Designing a small helical binder for a Pseudomonas DUF2591 protein

The target is a DUF2591 domain-containing protein from Pseudomonas, and the sequence used here may be one domain of it. Its binding site is a stretch of strands bordered by loops.

Target sequence: MHELIEVPAAHLAGEALAWAVGEIEGVELSLDGPRDYLTDWRVYYRRGGQVVSRIERYNPQEDWALGGPLADRHCKSFGHNKHIGADGEWRTFAYKDGPLLMRLAGGDSILVALCRAIVLLHRGETVQVPKVLVGGGL

The starting design is a 70-residue minibinder: SFRELQRIGFQESKELLEKIYNMREKAFLASVKRDGEPPLSPEQEKEYQLLEGMKRDIAAAQALIDDLAQ

The predicted pose of the binder on its target:
């Protein structure tokens, strides 16, 4: 449906990062575009069972209720970088089995660094994301 | 201090990453020898790029460890 573009995993942010994580986690994602006072496309997911479900924001990179379970499954450690560089002030090691792999990512928050590390683990250095979710929404 | 605890924790994580890197590198080099020299298969090329990324991760982890030691 939406045009995809290739983006470095280490540079993913905002809605594009949320999309990439949601695809990896296998949640039922949907996109909703600009309207009224909303200016950007946003990522949503279907939450709930077969009988009752609802559509909610999918933003594990900024919502601890979504990001916490990801950290519990994937996070090996994280640390604060006193010298803020291009990668932001946080570093997170993420880990997986089958096959064994561990990657490091940075970000302006623990959750951003974690989500980037998860994308690195499961997709590698680049990932395809909807173009409308990347800067400017073109 | 809190910085020293962070340094110790990151040092441990970096050492695990190094062990994983070494194990995967050994397997990769064995596969290259078994299959012959370049050109690498698509799977071998993917593993090569992954190993290069892990080297960058090790370097970035060491930089953070060094910063925490100051």

Every structure and binding outcome described here is computed, not measured.

The binder presents two helices. Helix 1 lies across target Ser77, Phe78, Phe93 and Met102, and reaches the loop at Leu100. Helix 2 runs from target Leu101 past Arg103 and Leu104 to the loop at Lys82. Each candidate is made from the working design, the best so far, and compared with it. Substitutions always refer to the binder.

The first candidate is Leu50→Glu in helix 2, where the leucine rests on target Leu101. The substitution is predicted to be harmless. Glutamate only grazes Leu101, so that packing seems to matter little. A tie leaves the working design unchanged.

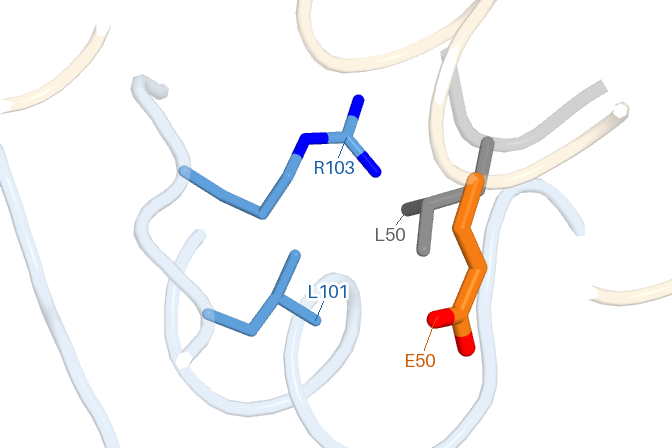
Leu50→Glu beside target Leu101 and Arg103, with the old side chain gray, the new one orange and target residues blue. The close-ups each come from a single predicted structure, whose polar contacts are dashed; the text follows the consensus of the predictions, so the two can differ.

Ala61→Arg replaces a helix 2 residue that sits against target Phe93. Predicted affinity falls sharply, and alanine stays. The model cannot place this binder reliably; a long, charged side chain probably does not fit where a methyl group meets the ring.

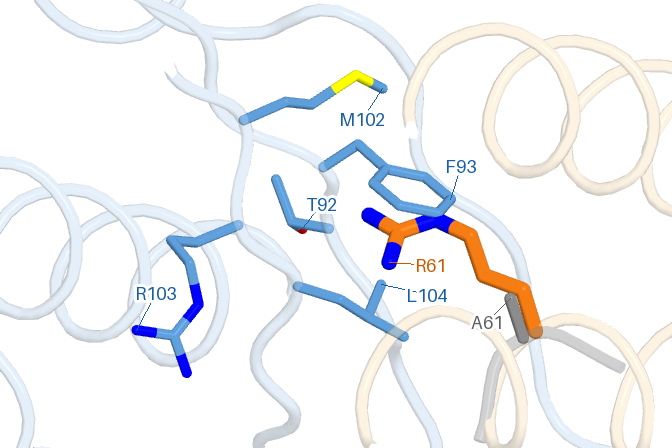
Ala61→Arg, overlaid on the earlier pose, near target Phe93, Arg103 and Leu104.

Ile20→Trp enlarges a helix 1 residue touching target Leu100, Leu101 and Met102. Predicted affinity holds level, and isoleucine is retained. Tryptophan meets the same partners, which suggests room for extra hydrophobic bulk but no reward for it.

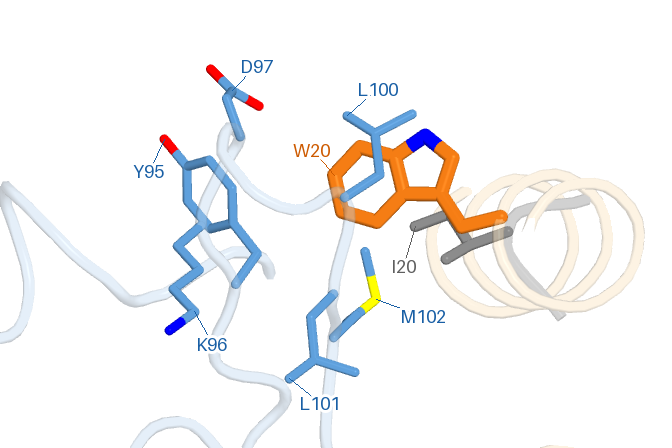
Ile20→Trp among target Tyr95, Leu100, Leu101 and Met102.

Gln11→Leu alters a helix 1 position with no consistent target contact. The candidate is about as likely to bind, by the model, and is set aside. Leucine finds no lasting partner either.

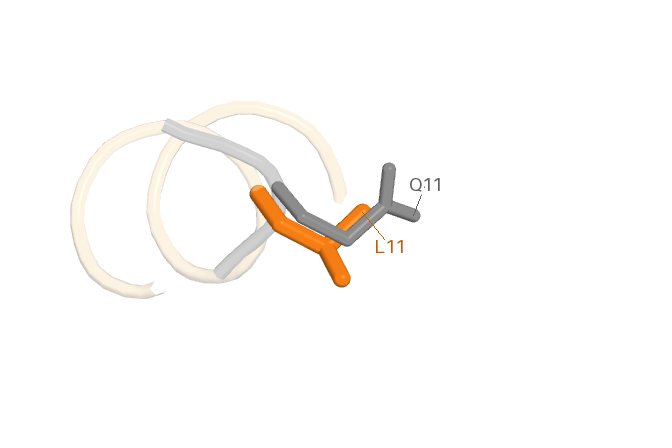
Gln11→Leu, with no target residue close enough to draw.

Arg3→Lys, Phe10→Asp and Arg24→Ile come together in helix 1. Arg3 lies near the like charge of target Lys82, and Arg24 hydrogen-bonds to the backbone of target Leu100. Phe10 nestles among target Phe78, Gly79, Arg91, Phe93 and Leu104. The set is expected to reduce affinity greatly and is dropped. No dependable complex emerges. Burying a carboxylate in place of the ring is a plausible cause, though it is not tested alone.

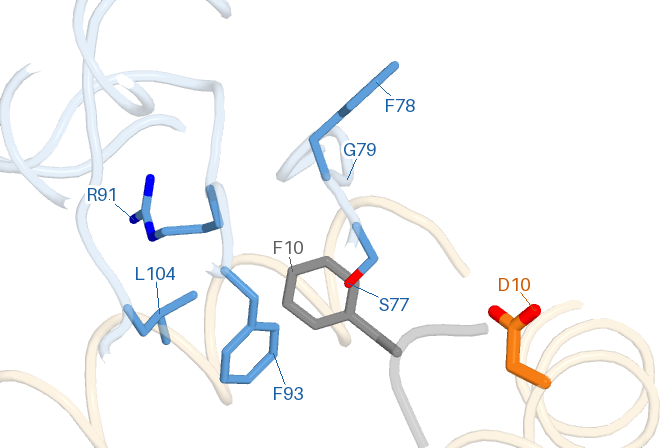
Phe10→Asp, overlaid on the earlier pose, near target Phe78, Arg91 and Phe93.

The next candidate combines Ser13→Val and Leu17→Phe in helix 1 with Met54→Trp in helix 2. The serine hydrogen-bonds to target Ser77 and touches Phe93, the leucine covers target Phe93 and Met102, and the methionine meets target Leu101. It is far inferior by the score and is discarded. Its placement is uncertain, and either the lost hydroxyl or crowding could be responsible.

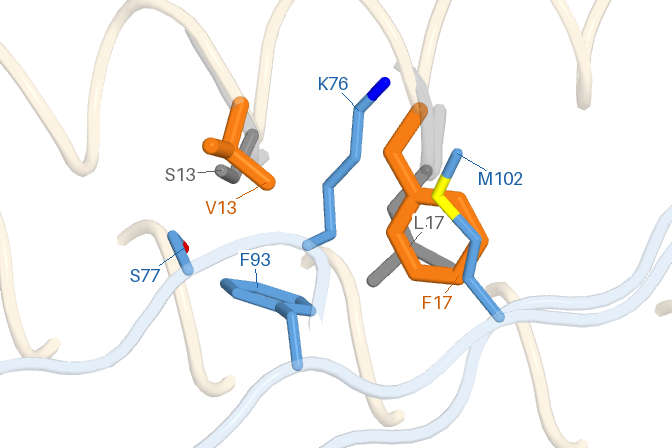
Ser13→Val and Leu17→Phe beside target Ser77, Phe93 and Met102.

Ala60→Tyr changes a helix 2 residue that just brushes target Leu104. Predicted affinity scarcely moves, so alanine remains. Tyrosine reaches target Ile84, Gly85 and Leu104 and hydrogen-bonds to Arg91, while binder Phe10 loses touch with target Phe78. Added contacts need not improve a design.

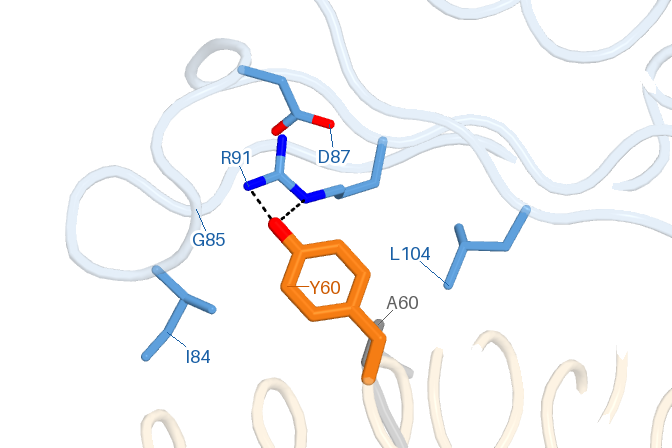
Ala60→Tyr near target Ile84, Gly85, Arg91 and Leu104.

Gln6→His, Arg24→Val and Asp67→Trp are made together. Gln6, in helix 1, skims target Gly79 and His80. Arg24 hydrogen-bonds to the target backbone at Leu100, as Asp67, in helix 2, does at Lys82. The combination is predicted to be harmless and is not carried forward. Histidine bonds to the backbone of target Phe78, tryptophan lies on target Asn81 and His83, and valine gives up the arginine's bond. Gains and losses may cancel.

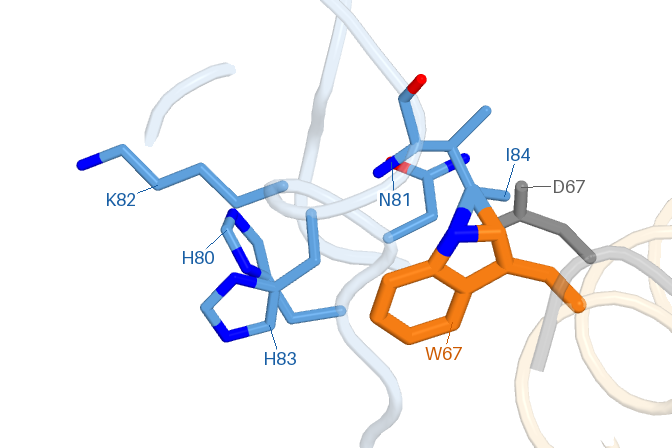
Asp67→Trp beside target Asn81, Lys82 and His83.

Asp57→Trp replaces a helix 2 residue that forms a salt bridge with target Arg103 and a hydrogen bond to the backbone of Leu104. Binding becomes much less likely, by the model, and aspartate is kept. No convincing arrangement is found. Tryptophan is bulky and lacks the carboxylate, so it presumably forfeits both interactions.

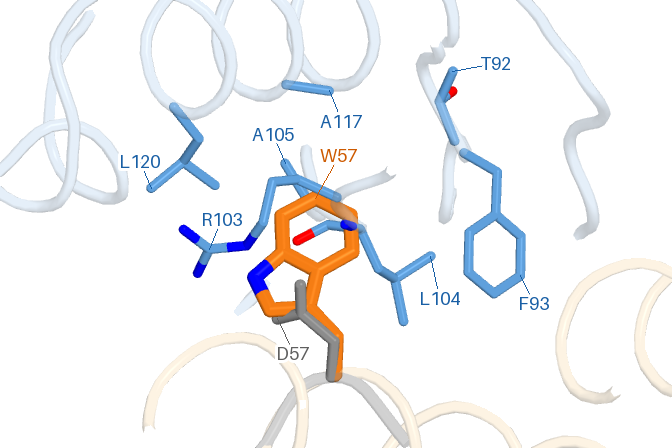
Asp57→Trp, overlaid on the earlier pose, near target Phe93, Arg103 and Leu104.

Gln6→Ser shortens the side chain that skims target Gly79 and His80. Expected affinity is about the same, and glutamine stays. Serine makes no regular contact, and binder Arg24 loses its bond to target Leu100, so neither contact appears essential.

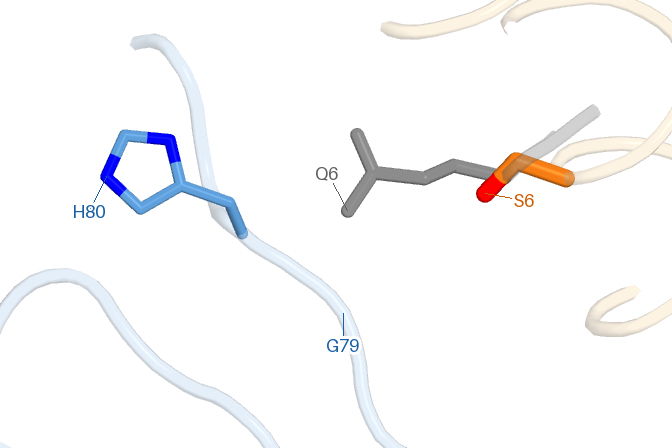
Gln6→Ser near target Gly79 and His80.

Another candidate carries Phe10→Ser, Met23→Ile and Asp67→Leu. Phe10 occupies the patch around target Phe78 and Phe93, Met23 in helix 1 lightly touches target Leu100, and Asp67 bonds to the backbone of target Lys82. The trio is predicted to be very harmful and is rejected. With no trustworthy structure, a reasonable guess is that small, polar serine leaves the aromatic patch uncovered, though the other substitutions may contribute.

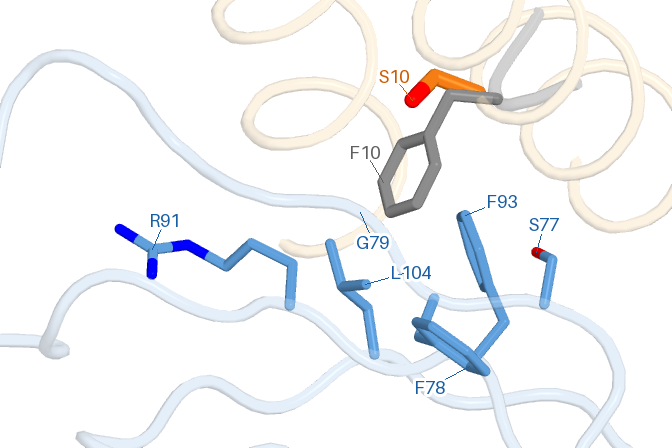
Phe10→Ser, overlaid on the earlier pose, near target Phe78, Phe93 and Leu104.

Asp67→Glu lengthens the acid that bonds to the backbone of target Lys82 by one methylene group. Predicted affinity rises sharply, and this becomes the working design. Glutamate trades that bond for packing against target Asn81. Elsewhere, binder Phe10 gains target Ser77, and binder Leu16 and Ile20 both reach target Tyr95. The longer side chain may let the whole binder seat better, since the local contacts alone do not explain so large a gain.

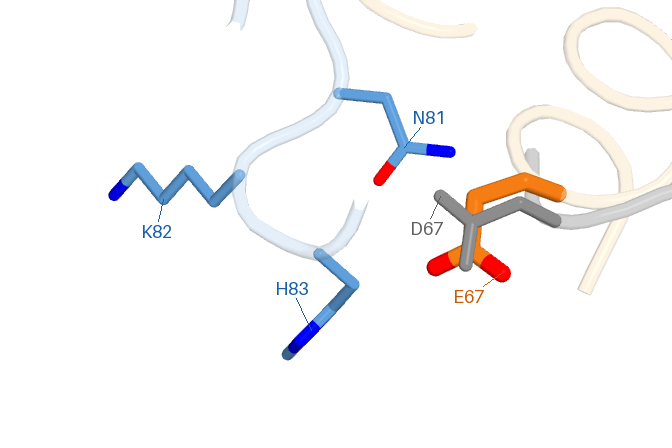
Asp67→Glu beside target Asn81, Lys82 and His83.

Ile20→Val trims a residue that now touches target Tyr95, Leu100, Leu101 and Met102. This is expected to reduce affinity greatly, so isoleucine remains. Valine keeps only Leu100, while binder Leu16 loses target Tyr95, and binder Met23 and Arg24 lose their hold on target Leu100. Given that tryptophan was tolerated earlier, the position seems to need a minimum hydrophobic reach.

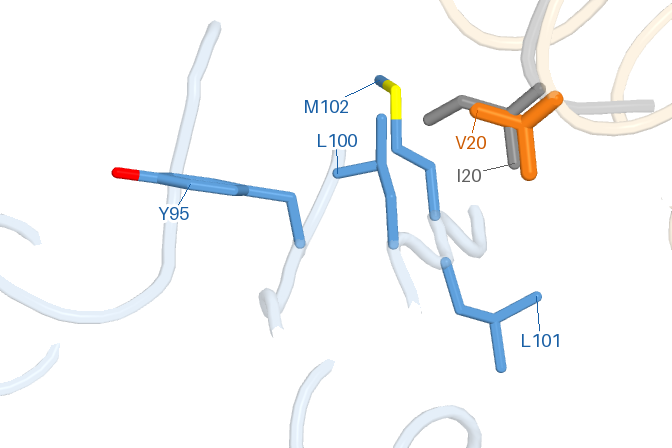
Ile20→Val among target Tyr95, Leu100, Leu101 and Met102.

Phe10→Met, Leu17→Ala and Pro38→Phe arrive together. Phe10 contacts target Ser77, Phe78, Gly79, Arg91, Phe93 and Leu104, Leu17 covers target Phe93 and Met102, and Pro38, in the binder's loop, has no stable target partner. The set is predicted to be helpful, and all three join Glu67 in the working design. Methionine retains Ser77, Phe78 and Phe93, alanine keeps both of the leucine's partners, and the new phenylalanine still does not engage the target. Slimmer side chains might ease the fit of helix 1, but the contacts do not explain the gain, and no single substitution can take the credit.

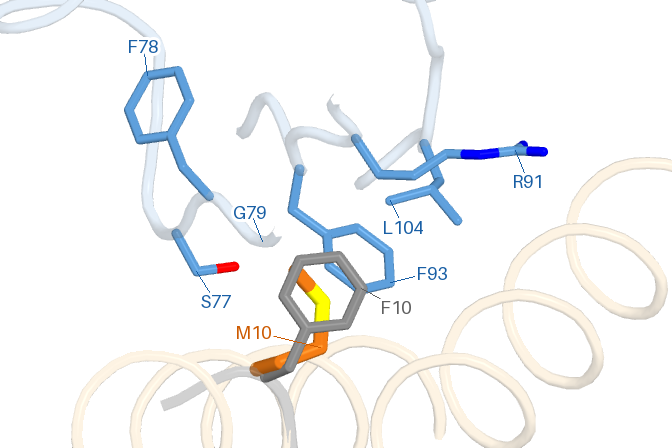
Phe10→Met near target Ser77, Phe78, Arg91 and Phe93.

Next come Ala17→Lys, Asp57→Phe and Leu64→Phe. Ala17 faces target Phe93 and Met102, Asp57 holds target Arg103 and Leu104, and Leu64 in helix 2 lies on target Gly79, Asn81 and Arg91. Predicted affinity falls steeply, and none is kept. The model settles on no clear binding mode. Losing the aspartate may suffice, as Asp57→Trp suggests, and lysine is a poor match for a nonpolar patch.

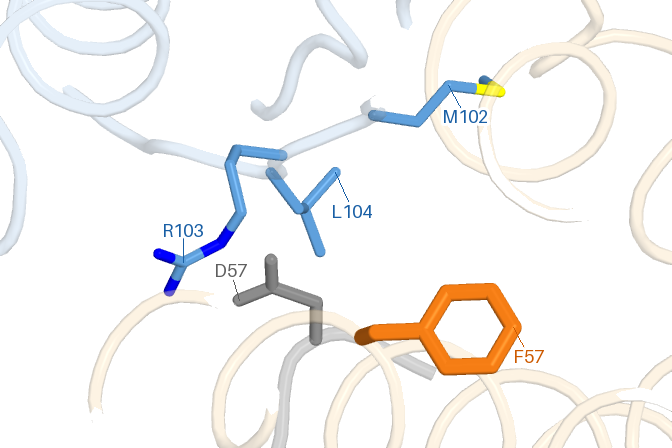
Asp57→Phe, overlaid on the earlier pose, near target Met102, Arg103 and Leu104.

Leu16→Phe, Arg24→Phe and Leu64→Gln span both helices. Leu16 rests on target Tyr95 and Met102, Arg24 bonds to the backbone of target Leu100, and Leu64 meets target Gly79, Asn81 and Arg91. The candidate is much less likely to bind, by the model, and is dropped. Its position on the target is unresolved. Since valine was tolerated at position 24 in another set, crowding at 16 or lost nonpolar packing at 64 may matter more than the missing bond.

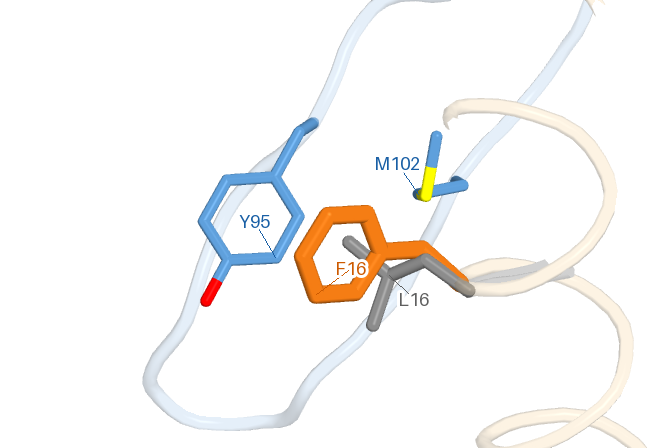
Leu16→Phe, overlaid on the earlier pose, beside target Tyr95 and Met102.

Ser13→Thr, Ala17→Trp and Ala60→Phe each enlarge a small residue. Ser13 bonds to target Ser77 and touches Phe93, Ala17 faces target Phe93 and Met102, and Ala60 grazes target Arg91 and Leu104. The result is far inferior by the score, and the working design stands. There is no reliable complex to inspect. Tryptophan at 17 is the likeliest cause, as threonine keeps a hydroxyl and position 60 earlier accepted tyrosine.

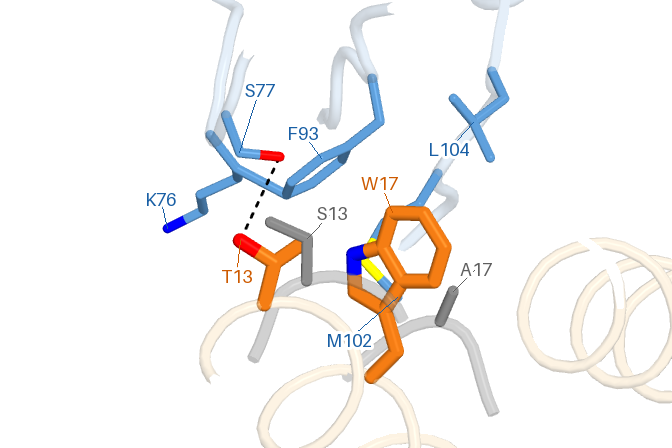
Ala17→Trp and Ser13→Thr near target Ser77, Phe93 and Met102.

The best design overall carries Phe10→Met, Leu17→Ala, Pro38→Phe and Asp67→Glu. It is far superior to the start by the score, and its interface is predicted with confidence.

Final sequence: SFRELQRIGMQESKELAEKIYNMREKAFLASVKRDGEFPLSPEQEKEYQLLEGMKRDIAAAQALIDELAQ

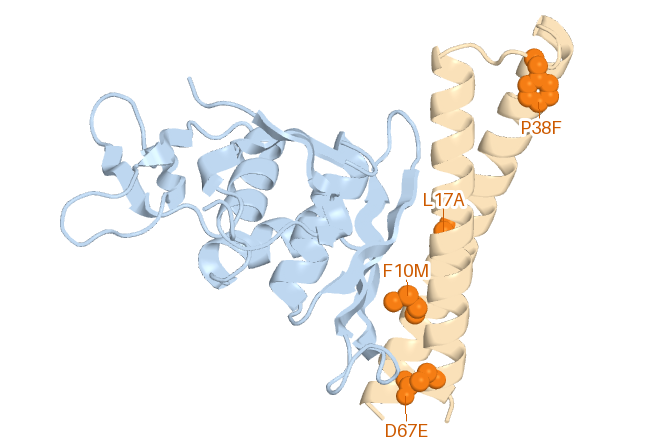
The final complex, with the target pale blue, the binder pale orange and side chains that differ from the start as orange spheres.

The predictions favor a largely nonpolar face on helix 1. That means methionine or phenylalanine at binder position 10, against target Phe78 and Phe93, along with leucine at 16 and a hydrophobic residue larger than valine at 20, against target Tyr95 and Met102. Around target Phe93 they favor modest side chains: serine at 13, which also bonds to target Ser77, alanine or leucine at 17, and alanine at 61.

On helix 2, they favor aspartate at 57, paired with target Arg103 and the Leu104 backbone, and glutamate at 67, which in the final complex lies against target Lys82 and His83. Binder positions 6, 11, 50 and 60 appear more forgiving. The clearest things to avoid are an aromatic residue at 57, arginine at 61 and a shorter side chain at 20. Combined substitutions also argue, less directly, against small polar residues at 10 and aromatic or charged ones at 17.